Engineer: What surface of the target does the binder cover?

Analyst: A mostly helical patch, with adjoining loops, on a DUF413 domain-containing protein from Oceanospirillales. It mixes aromatic and aliphatic side chains with polar and charged ones.

Engineer: The binder is a nanobody, numbered sequentially along the chain rather than by an antibody scheme.

The target sequence, possibly one domain of the protein, is: METLVGLNKTEFFPYYDDMHFPYGFARSGYFTKRQAEILTSYGRHLRELWTEEVLPKNKVEKSFVKVCQGKAAAESEIEKTWLAYLGAVKQVTSTMYTSYWHDVDDSTTEHID

The starting nanobody is: QVQLVESGGGSVQAGGSLRLSCAASGSWDFVKMYGWFRQAPGKEREGVAALNRFSRTTYYANSVKGRFTVSLDNAKNTVYLQMNSLKPEDTALYYCAAVFIAGADYLDPSGYDYWGQGTQVTVSA

What is the evidence based on?

Analyst: The structures and the changes in binding are all computed predictions, not measurements.

Engineer: What does D29N do in CDR1?

Analyst: Predicted affinity is essentially unchanged, so the starting design stays. The binder's Asp29 hydrogen-bonds to the target's Arg47 through its backbone, and asparagine does the same, which may be why removing the charge matters little. The binder's Phe100 also picks up a contact with target Leu86, without evident benefit.

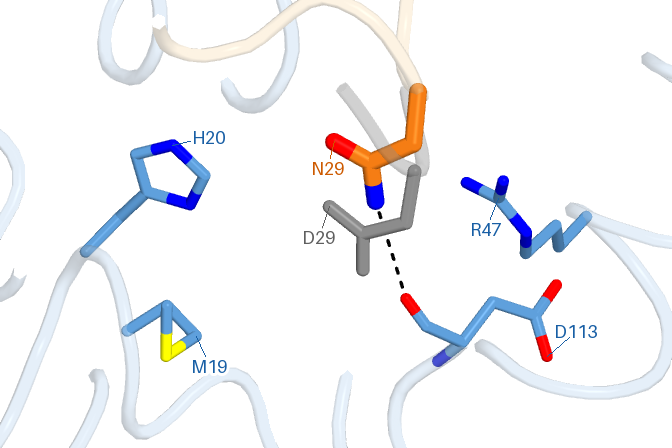
D29N near target Met19, His20 and Arg47, with the old side chain gray, the new one orange and target residues blue. Throughout, dashed lines are the polar contacts of just the one model drawn; the discussion ignores those that don't recur across predictions.

Engineer: And S27K, in the same loop?

Analyst: It gives a predicted loss and is dropped. The binder's Ser27 hydrogen-bonds to the target's His20 and Thr93, whereas the lysine cannot be placed reliably. A long, charged side chain may fit poorly where a small hydroxyl sits, but the uncertain structure leaves that open.

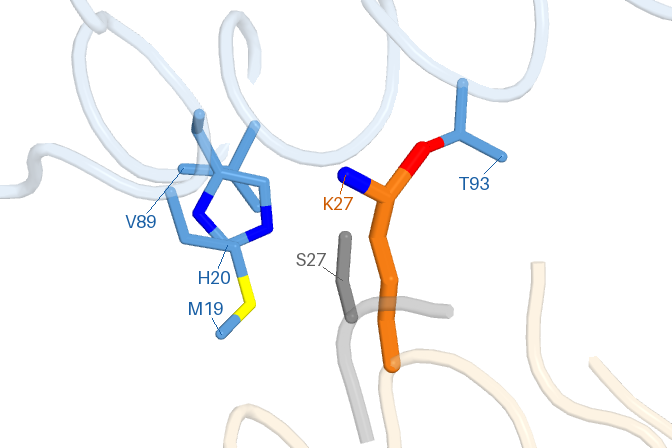
S27K with target Met19, His20, Val89 and Thr93.

Engineer: How does I101V fare in CDR3?

Analyst: This mutant comes out behind in the prediction. The binder's Ile101 rests against target Cys68 and Leu86, while the shorter valine meets Leu83 and Leu86. Elsewhere, the binder's Lys32 loses its hydrogen bond to the backbone of target Trp50. The binder's Arg53 is no longer near the like charge of target Arg47, but that relief apparently does not compensate.

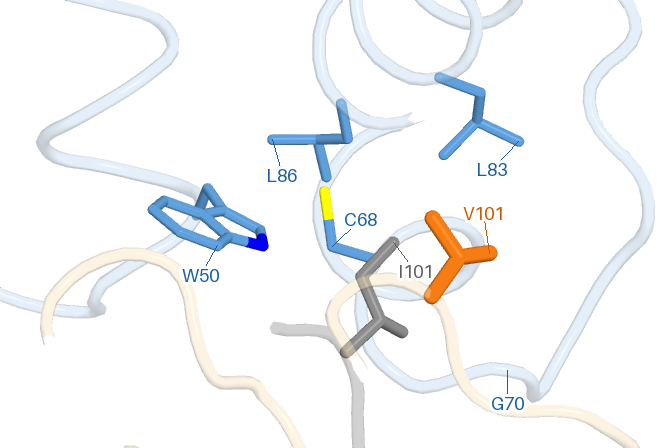
I101V with target Trp50, Cys68, Leu83 and Leu86.

Engineer: What about F30E in CDR1?

Analyst: Predicted affinity is lower, so the start remains the best design so far. The binder's Phe30 nestles among the target's Asp17, His20, Trp50, Tyr85, Leu86 and Val89. The glutamate's position is uncertain, but a carboxylate would plausibly be costly to bury in that largely hydrophobic pocket.

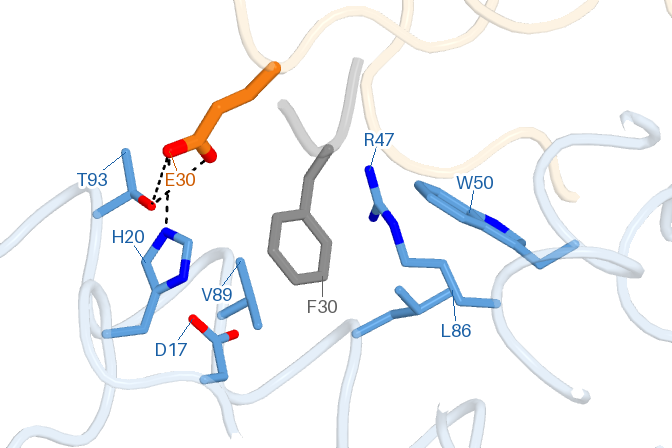
F30E with target Asp17, His20, Trp50, Leu86 and Val89.

Engineer: What happens with K32R, also in CDR1?

Analyst: It brings a predicted gain and becomes the best design so far. Like lysine, the binder's Arg32 hydrogen-bonds to the backbone of target Trp50 and forms a salt bridge with Glu52, but it also lies against Gln69. The broad guanidinium group probably spans this polar site more fully. The gain comes even though the binder's Phe100 loses its backbone hydrogen bond to target Trp50.

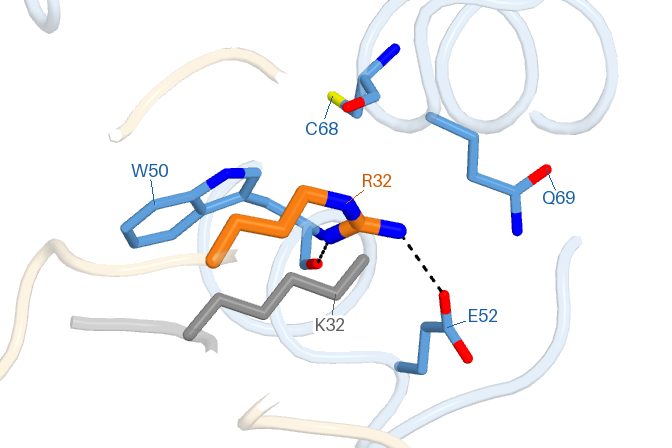
K32R with target Trp50, Glu52, Cys68 and Gln69.

Engineer: With that arginine in place, what does D29E do?

Analyst: It comes out ahead in the prediction and is carried forward. In this background the binder's Asp29 forms a salt bridge with target Arg47, while the longer Glu29 only grazes Arg47 and Trp50. Giving up a salt bridge would not normally help, so the contacts do not explain this result.

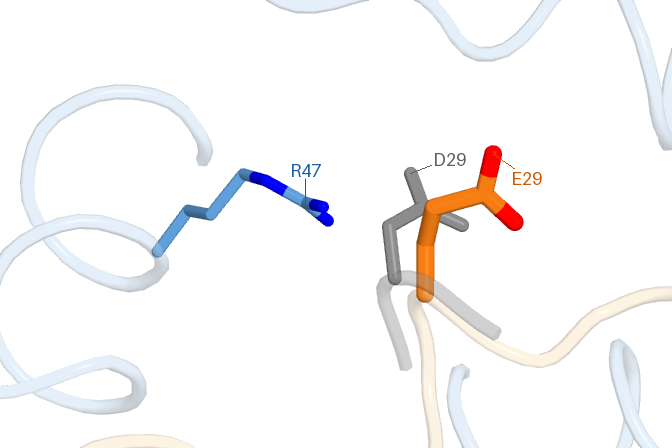
D29E beside target Arg47.

Engineer: How about R32Y+F54N, which spans CDR1 and CDR2?

Analyst: The pair is about level in the prediction and is not adopted. The binder's Arg32 here bonds to the backbones of target Trp50 and Cys68 and pairs with Glu52. Tyrosine gives up those polar links and lays its ring against Trp50, Cys68 and Gln69. The binder's Phe54 touches target Trp50 and Thr51, whereas asparagine reaches only Thr51. The binder's Glu29 also gains a backbone hydrogen bond to target Arg47. Perhaps the new ring makes up for the one removed, but the two effects cannot be separated.

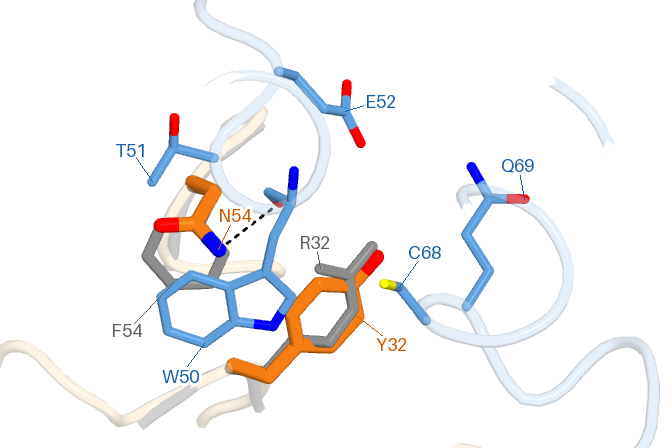
R32Y+F54N with target Trp50, Thr51, Glu52, Cys68 and Gln69.

Engineer: What does I101L do in CDR3?

Analyst: It causes a large predicted loss. In the best design so far, the binder's Ile101 sits against target Leu83 and Leu86. Leucine keeps both and adds Cys68, so the contacts alone do not account for the drop. The two side chains are the same size but branch differently, which suggests that shape matters here.

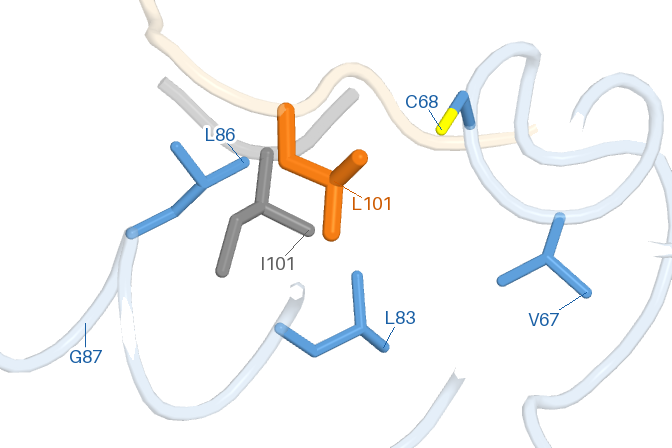
I101L with target Cys68, Leu83, Leu86 and Gly87.

Engineer: And F54Y+G103T, in CDR2 and CDR3?

Analyst: That mutant falls far behind in the prediction. The binder's Tyr54 meets target Trp50 and Thr51 as phenylalanine does, and its Thr103, like glycine, only brushes target Gln69 and Gly70. The binder's Ala102 gains contact with Gln69, but its Ser27 loses the bond to target His20 and its Arg32 stops pressing against Cys68. The added hydroxyl or the loss of glycine's flexibility could be responsible, and neither is tested alone.

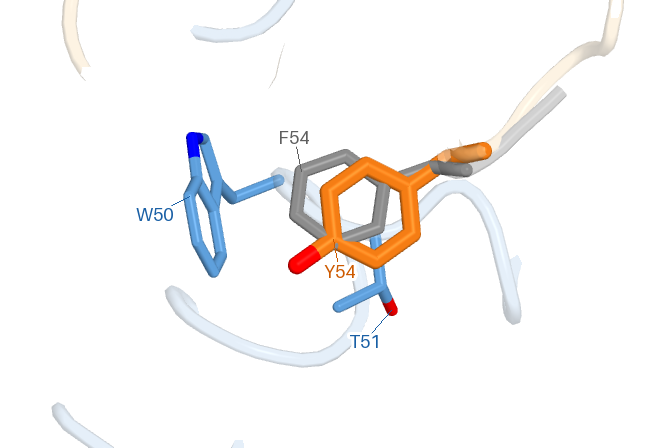
The F54Y replacement with target Trp50 and Thr51.

Engineer: What about F54L by itself?

Analyst: Predicted affinity is much lower, so the binder keeps Phe54. Leucine holds on to target Thr51 but loses Trp50, suggesting that a hydrophobic side chain alone cannot stand in for the ring. Asparagine loses that contact too, with no net cost, but it comes paired with a Tyr32 that lies against Trp50.

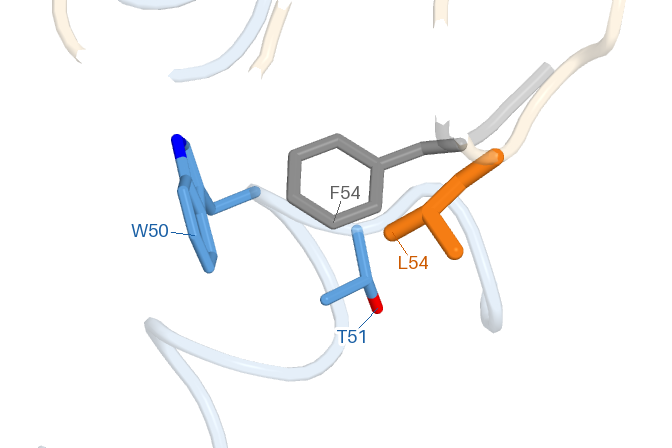
F54L with target Trp50 and Thr51.

Engineer: How does T57D+A104L fare, again in CDR2 and CDR3?

Analyst: Predicted affinity is higher, and both replacements join the best design so far. Binder position 57 makes no lasting contact with the target as either threonine or aspartate. At position 104, alanine skims target Gly70, and leucine skims Gly70 and Lys71. Meanwhile the binder's Asn52 gains a hydrogen bond to target Glu52, and its Ser27 loses the one to His20. The benefit may be indirect, through loop positioning, and cannot be assigned to either replacement.

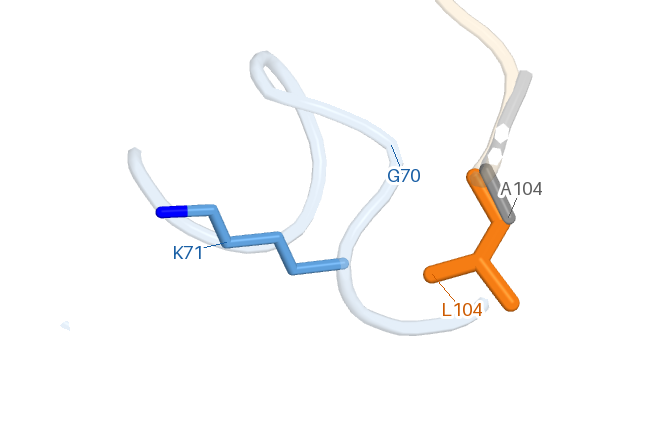
The A104L replacement with target Gly70 and Lys71.

Engineer: What does R32K do, restoring the original CDR1 residue?

Analyst: The predicted loss is large. Lysine keeps the salt bridge to target Glu52 but lacks arginine's bonds to the Trp50 and Cys68 backbones and its close fit against Cys68 and Gln69. The binder's Asn52 and Tyr106 also lose their hydrogen bonds to target Glu52 and the Gln69 backbone, respectively. New bonds from binder Gln1 to target Val89 and Lys90, and from binder Ser27 to His20, do not make up for it. Arginine seems to support a network that charge alone cannot.

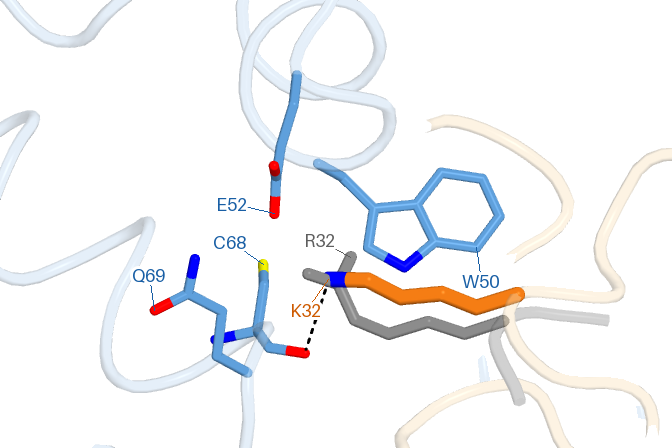
R32K with target Trp50, Glu52, Cys68 and Gln69.

Engineer: And the combination R32K+I101V?

Analyst: It comes out far behind the best design so far in the prediction. The binder's Lys32 retains the links to target Trp50 and Glu52 but loses Cys68 and Gln69, while its Val101 keeps target Leu83 and loses Leu86. The bonds from binder Asn52 and Tyr106 disappear again. The binder's Ser27, Leu104 and Tyr114 gain contacts with target His20, Lys71 and Lys90, respectively, to little apparent effect. Each replacement is unfavorable alone, so both may contribute.

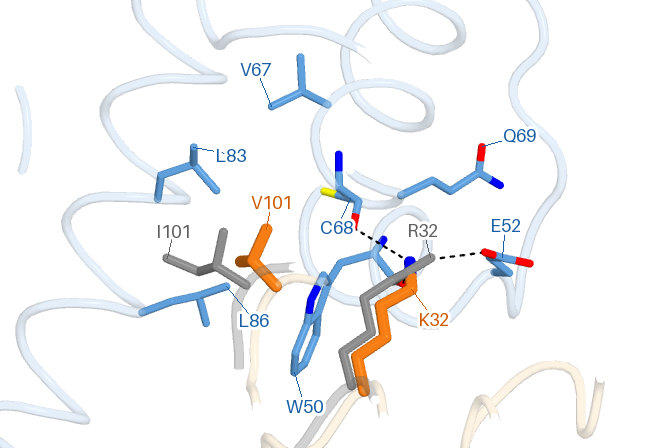
R32K+I101V with target Trp50, Glu52, Cys68, Gln69, Leu83 and Leu86.

Engineer: What happens with Y114W in CDR3?

Analyst: There is no clear predicted change, and tyrosine stays. The binder's Tyr114 lightly touches target Lys90 and Thr93, while tryptophan lies more firmly against Lys90. A larger ring at this seemingly peripheral spot appears to add little.

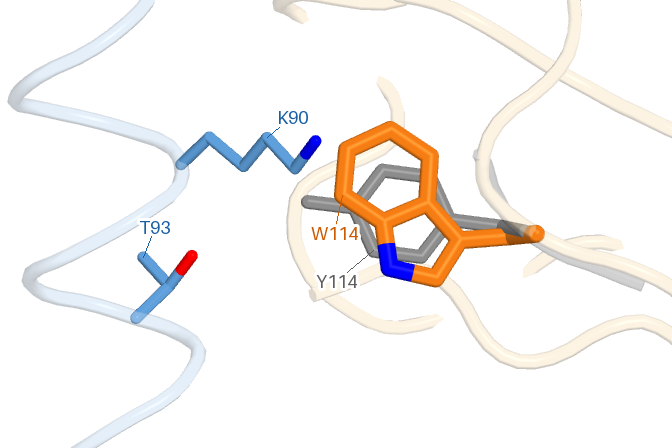
Y114W with target Lys90 and Thr93.

Engineer: How about F100L in that loop?

Analyst: The result is a predicted loss. The binder's Phe100 covers target Val89 and Lys90, and leucine reaches only Lys90. The ring probably provides the breadth to span both the valine and the hydrocarbon part of the lysine.

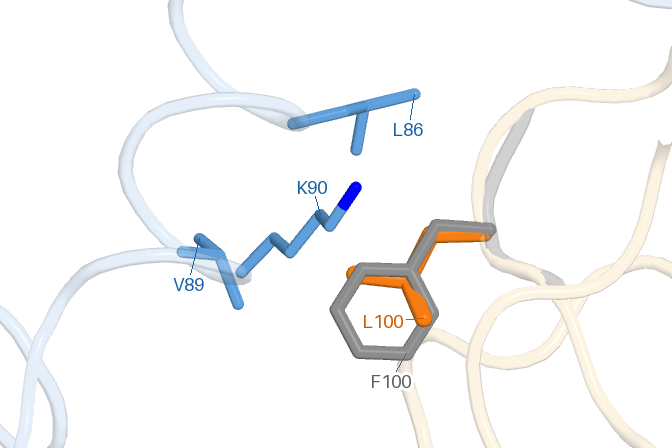
F100L with target Leu86, Val89 and Lys90.

Engineer: What does I101N do next door?

Analyst: Predicted affinity drops sharply, so the binder keeps Ile101. Asparagine still meets target Leu86 but loses Leu83. The binder's Asn52 loses its bond to target Glu52, and its Arg53 comes near the like-charged target Arg47, although binder Ser27 and Glu29 gain hydrogen bonds to His20 and Arg47. A polar amide is probably a poor partner for the two leucines.

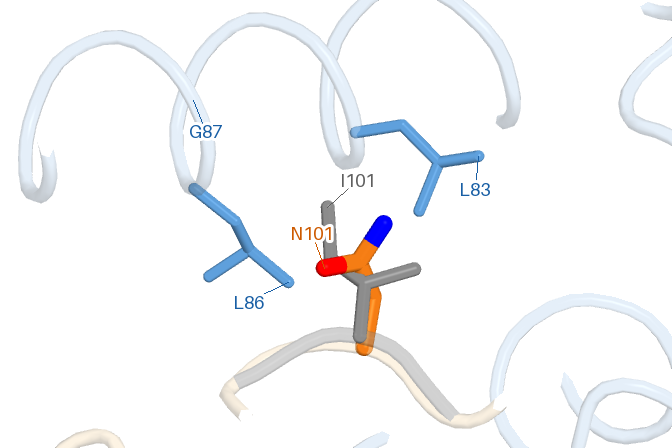
I101N with target Leu83, Leu86 and Gly87.

Engineer: Which design is best overall?

Analyst: The one carrying D29E+K32R+T57D+A104L. It comes out far ahead of the start in the prediction, and its interface is modelled with confidence.

Its sequence is: QVQLVESGGGSVQAGGSLRLSCAASGSWEFVRMYGWFRQAPGKEREGVAALNRFSRDTYYANSVKGRFTVSLDNAKNTVYLQMNSLKPEDTALYYCAAVFIAGLDYLDPSGYDYWGQGTQVTVSA

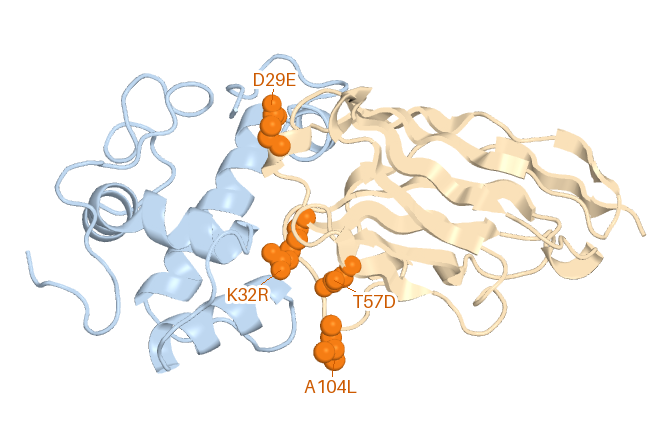
The whole final complex, with the target pale blue, the binder pale orange and the side chains that differ from the start as orange spheres.

Engineer: So what does this target want from a binder?

Analyst: The predictions favor well-fitted hydrophobic contacts. That means phenylalanine at binder position 30, in the pocket formed by target His20, Trp50, Tyr85, Leu86 and Val89, another at 54 against Trp50 and Thr51, and a third at 100 across Val89 and Lys90. At 101 they favor isoleucine specifically, against target Leu83 and Leu86.

Beside these, they prefer arginine to lysine at binder position 32, linking target Glu52 with the Trp50 and Cys68 backbones. The binder's Gln1, Asn52, Tyr106 and Asp113 add polar contacts with target Thr93, Glu52, Gln69 and Lys90, respectively, though no mutant tests them directly. Binder Glu29 and the pairing of Asp57 with Leu104 are also favored, for less clear reasons.

The predictions argue against lysine at binder position 27, glutamate at 30, leucine in place of the rings at 54 or 100, and F54Y+G103T together. They also disfavor changing Ile101, whether to polar asparagine or to relatives as close as valine and leucine.